The target is ribosomal RNA small subunit methyltransferase D from Gammaproteobacteria.

Target sequence: MKSRSELRIIGGQWRGRRLSFTAAEGLRPTLDRYRETLFNWLMFDVEGARCLDLFAGSGALGLEALSRGARYVDFVDANKQVTQSIRQHLQTLACTRARVHHLPAQTWLKQQAECAAEPYDLIFLDPPFHQDLLQPCLYLLEYGGFIGPNTKLYLEAESDFPPAQLPEHWRILKQKTAKNKIFLLLECPQPRTLQGKSVT

Starting minibinder: QEEITEWQKKEIKKMIKRLEKFAKSKGIKGFDRKLKRKLERLLKRRARYGELQTEEDFEEFYELVVEFLEERAEQREEREQ

Every structure and every effect on binding here is a computational prediction, not a measurement.

Looking first at L42F, the predicted binding verdict is strongly unfavorable against the reference, meaning the best design so far. The binder's Leu42, on helix 2, rests against the target's Met43 and Phe44. With phenylalanine there, the binder cannot be placed reliably, so there are no new contacts to interpret. The ring may be too bulky for a space that suits leucine.

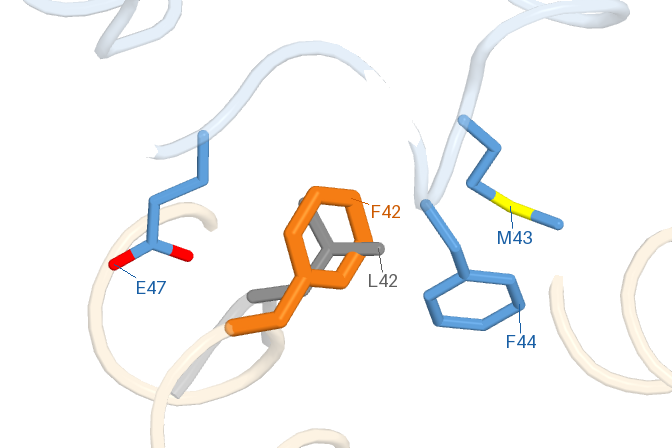
L42F beside the target's Met43, Phe44 and Glu47, with the old side chain in gray, the new one in orange and target residues in blue. In every panel, a dashed line is a polar contact in that particular model; the description keeps to bonds found in a majority of the models.

Relative to the reference, E71R weakens the predicted association. Glu71, on binder helix 3, forms a salt bridge with the target's Lys174, whereas arginine only grazes that lysine and Leu173. The binder's Leu35 also loses the target's Phe44. Putting a positive charge next to a lysine is a plausible cause.

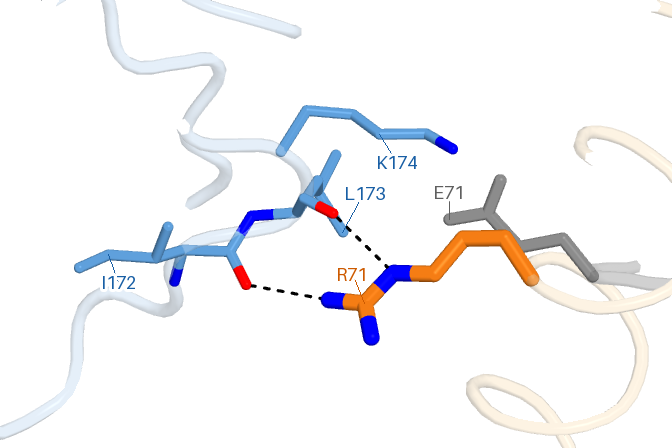
E71R with the target's Ile172, Leu173 and Lys174.

The Q75R variant is predicted to bind more strongly, and it becomes the reference. Both glutamine and arginine at this helix 3 position just brush the target's Leu173, so the local contacts don't explain the gain. Elsewhere, the binder's Arg45 picks up a hydrogen bond to the backbone of the target's Arg68, which may contribute.

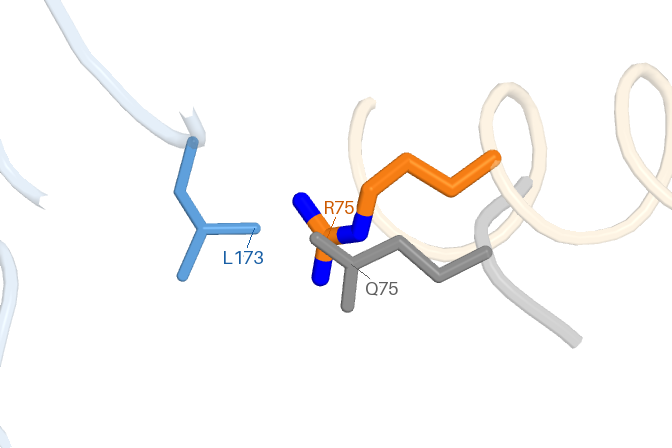
Q75R with the target's Leu173.

A quick pass on F61R suggests that it hurts predicted binding. Phe61, on binder helix 3, lies against the target's Met43, while arginine makes only glancing contact with Met43 and Asn40. The binder's Leu42 also comes away from Met43 and Phe44, and the new Arg45 hydrogen bond disappears. A charged side chain probably disrupts this hydrophobic cluster.

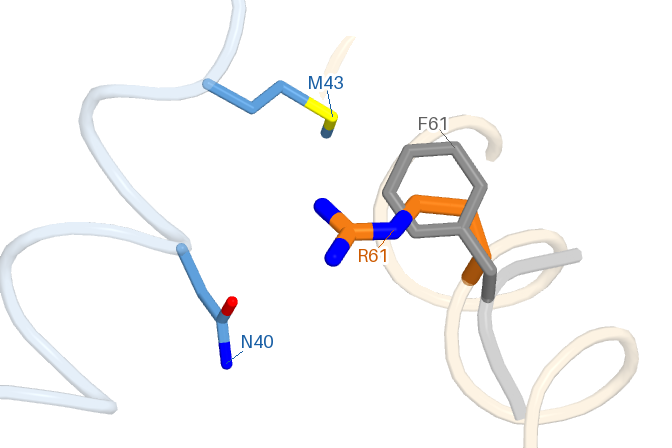
F61R with the target's Asn40 and Met43.

Bearing F68Y, the binder is predicted to hold the target more tightly, so this mutation joins Q75R in the reference. The old and new rings on helix 3 both sit against the target's Phe44. Tyrosine keeps the aromatic contact and adds a hydroxyl, but no new interaction with the target appears to account for the improvement.

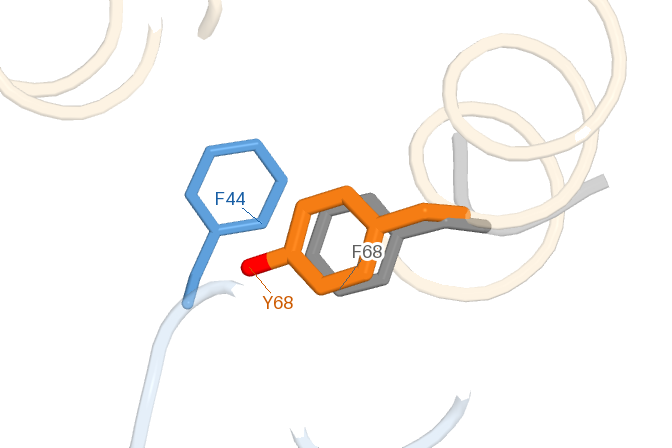
F68Y with the target's Phe44.

For R46L, the computed verdict is strongly unfavorable. Arg46, on binder helix 2, sits near the target's Arg68, a pairing of like charges that looks worth removing. Yet leucine finds no lasting contact, and a new salt bridge from the binder's Arg45 to the target's Glu47 does not compensate. The contacts leave the size of the loss unexplained.

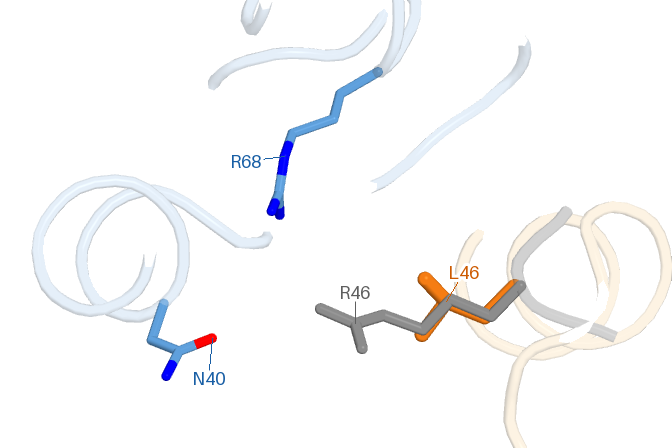
R46L with the target's Asn40 and Arg68.

Compared with the reference, K34E leaves the predicted association about the same and is not kept. Neither lysine nor glutamate at this helix 2 position engages the target consistently, which is probably why a full charge reversal matters so little.

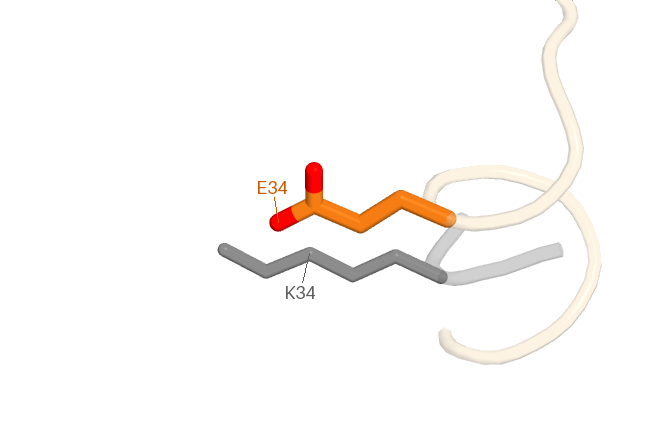
K34E, with no target residue close enough to draw.

The Y49H variant is expected to bind more weakly than the reference. Tyr49, on binder helix 2, covers the target's loop residues Gly12 and Gln13. Histidine keeps those contacts and even adds a hydrogen bond to the Gln13 backbone. The binder's Arg45 also settles against the target's Glu47, but its Leu35 slips off the target's Phe44. The smaller, more polar ring may cover the loop less well, and an extra hydrogen bond is no guarantee of improvement.

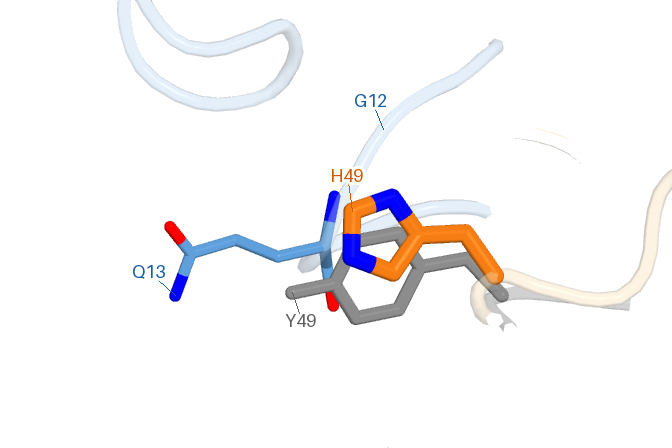
Y49H with the target's Gly12 and Gln13.

L35R/Y49F/E51T seems to hurt predicted binding badly. In the reference, the binder's Leu35 touches the target's Phe44 and Tyr49 covers Gly12 and Gln13, while the binder's loop residue Glu51 hydrogen-bonds to the Gly12 backbone and leans on Arg15. The variant has no trustworthy binding arrangement. Two parts of the interface change at once, and no single mutation can be blamed.

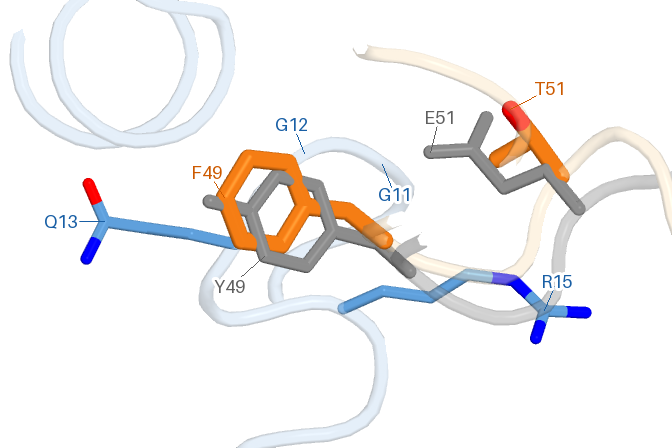
Y49F and E51T with the target's Gly11, Gly12, Gln13 and Arg15.

Carrying K38Y, the binder is predicted to bind much less strongly. Lysine and tyrosine at this helix 2 position both contact the target's Phe44, but the surroundings shift. The binder's Leu35 loses Phe44 and its Glu51 loses Arg15, while its Arg45 gains a salt bridge to Glu47 and its Leu64 reaches Met43. A rigid ring may crowd a spot where flexible lysine fits.

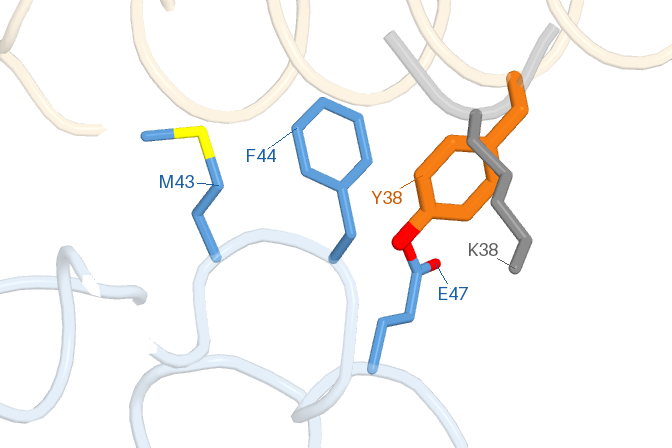
K38Y with the target's Met43, Phe44 and Glu47.

Looking at R41H/L42Y/F61Y, the modelled verdict is strongly unfavorable. On the binder, His41 gives up the salt bridge that arginine makes with the target's Glu47, and Tyr61 loses Met43, although Tyr42 still touches Met43 and Phe44. New contacts from the binder's Arg45 to Glu47 and Val65 to Met43 don't rescue it. The result fits the earlier trouble with a ring at position 42, but this round cannot separate the three mutations.

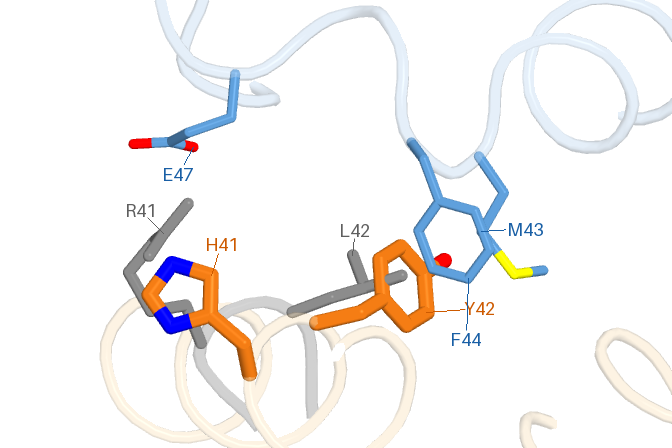
L42Y and R41H with the target's Met43, Phe44 and Glu47.

Against the reference, E71D makes no real difference to the predicted association, so glutamate stays. The shorter aspartate loses the salt bridge to the target's Lys174 and has no other stable contact. That bridge thus looks dispensable, which suggests that E71R suffers more from adding a positive side chain than from losing the pairing.

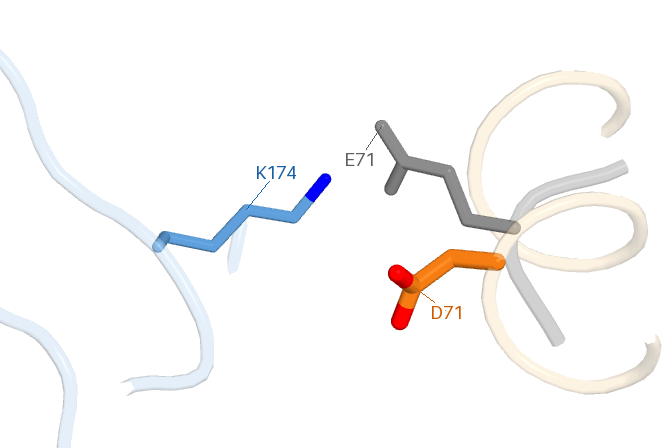
E71D with the target's Lys174.

The Y49L/G50Y/E71W variant is expected to bind far more weakly. The binder's Leu49 still meets the target's Gly12 and Gln13, and Tyr50, like the loop glycine it replaces, only skims Arg15. Trp71 trades the Lys174 salt bridge for packing against Leu173 and Lys174 and a hydrogen bond to the Leu173 backbone. The binder's Arg41 also loses its bridge to the target's Glu47. Losing the ring at 49 or the flexibility at 50 could matter, but neither is isolated.

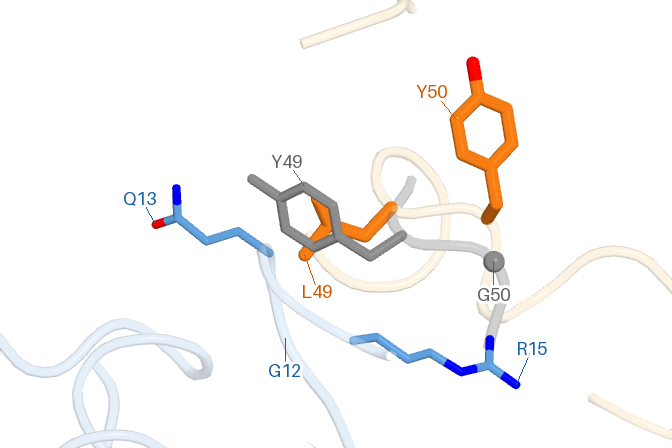
Y49L and G50Y with the target's Gly12, Gln13 and Arg15.

On a quick pass, K9L/L39T/E71D seems to help predicted binding, and all three mutations enter the reference. Position 9, on binder helix 1, has no lasting target contact either way. Thr39 keeps leucine's contact with the target's Phe44, and this time Asp71 holds the bridge to Lys174. The binder's Leu64 gains Met43, and its Val65 gains both Met43 and Phe44. A smaller residue at 39 might let helix 3 settle closer, but the credit belongs to the set, since E71D alone is neutral and the others are not tried separately.

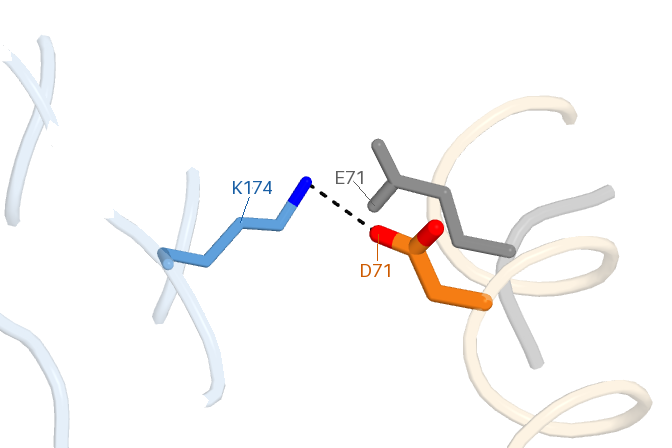
E71D with the target's Lys174.

With G30V, the binder is predicted to bind about as strongly as before, and the reference stands. This binder loop position has no regular contact with the target as either glycine or valine, consistent with the neutral result.

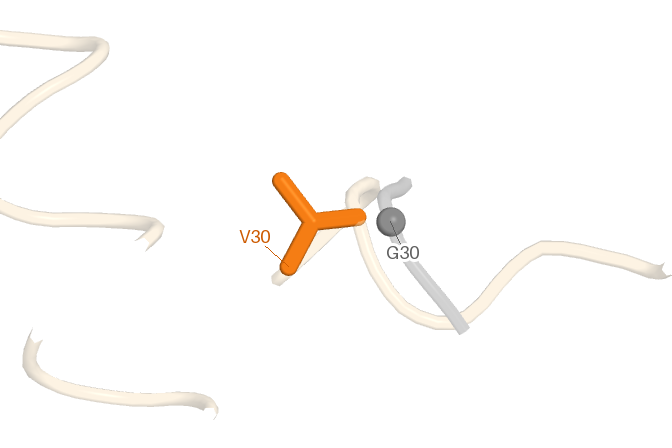
G30V, with no target residue close enough to draw.

The best design overall carries K9L/L39T/F68Y/E71D/Q75R. Its interface is modelled confidently, and its predicted binding is far better than that of the start.

Final sequence: QEEITEWQLKEIKKMIKRLEKFAKSKGIKGFDRKLKRKTERLLKRRARYGELQTEEDFEEFYELVVEYLEDRAERREEREQ

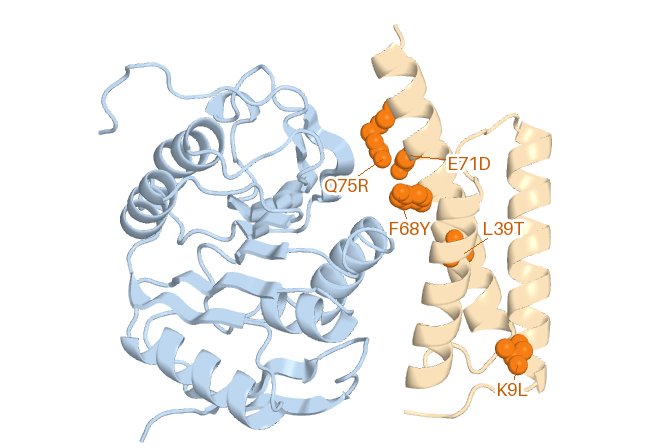
The final complex, with the target in pale blue, the binder in pale orange and side chains that differ from the start as orange spheres.

The predictions favor a snug, largely hydrophobic cover over the target's Met43 and Phe44, supplied by the binder's Leu35, Thr39, Leu42, Phe61, Leu64, Val65 and Tyr68. They prefer leucine at 42, phenylalanine at 61 and tyrosine at 68, and disfavor new rings at 38 or 42 and arginine at 61.

Around that core, the favored design keeps the binder's Tyr49 and Glu51 on the target loop running from Gly12 to Arg15, and Arg41 paired with the target's Glu47. It also keeps Arg46, despite the like charge nearby. Facing the target's Lys174, either acid suits binder position 71 better than arginine, while arginine is favored at 75, beside the target's Leu173. Binder positions 30 and 34 tolerate the changes tried. Above all, the predictions discourage disturbing the hydrophobic cover for the sake of an extra hydrogen bond or salt bridge.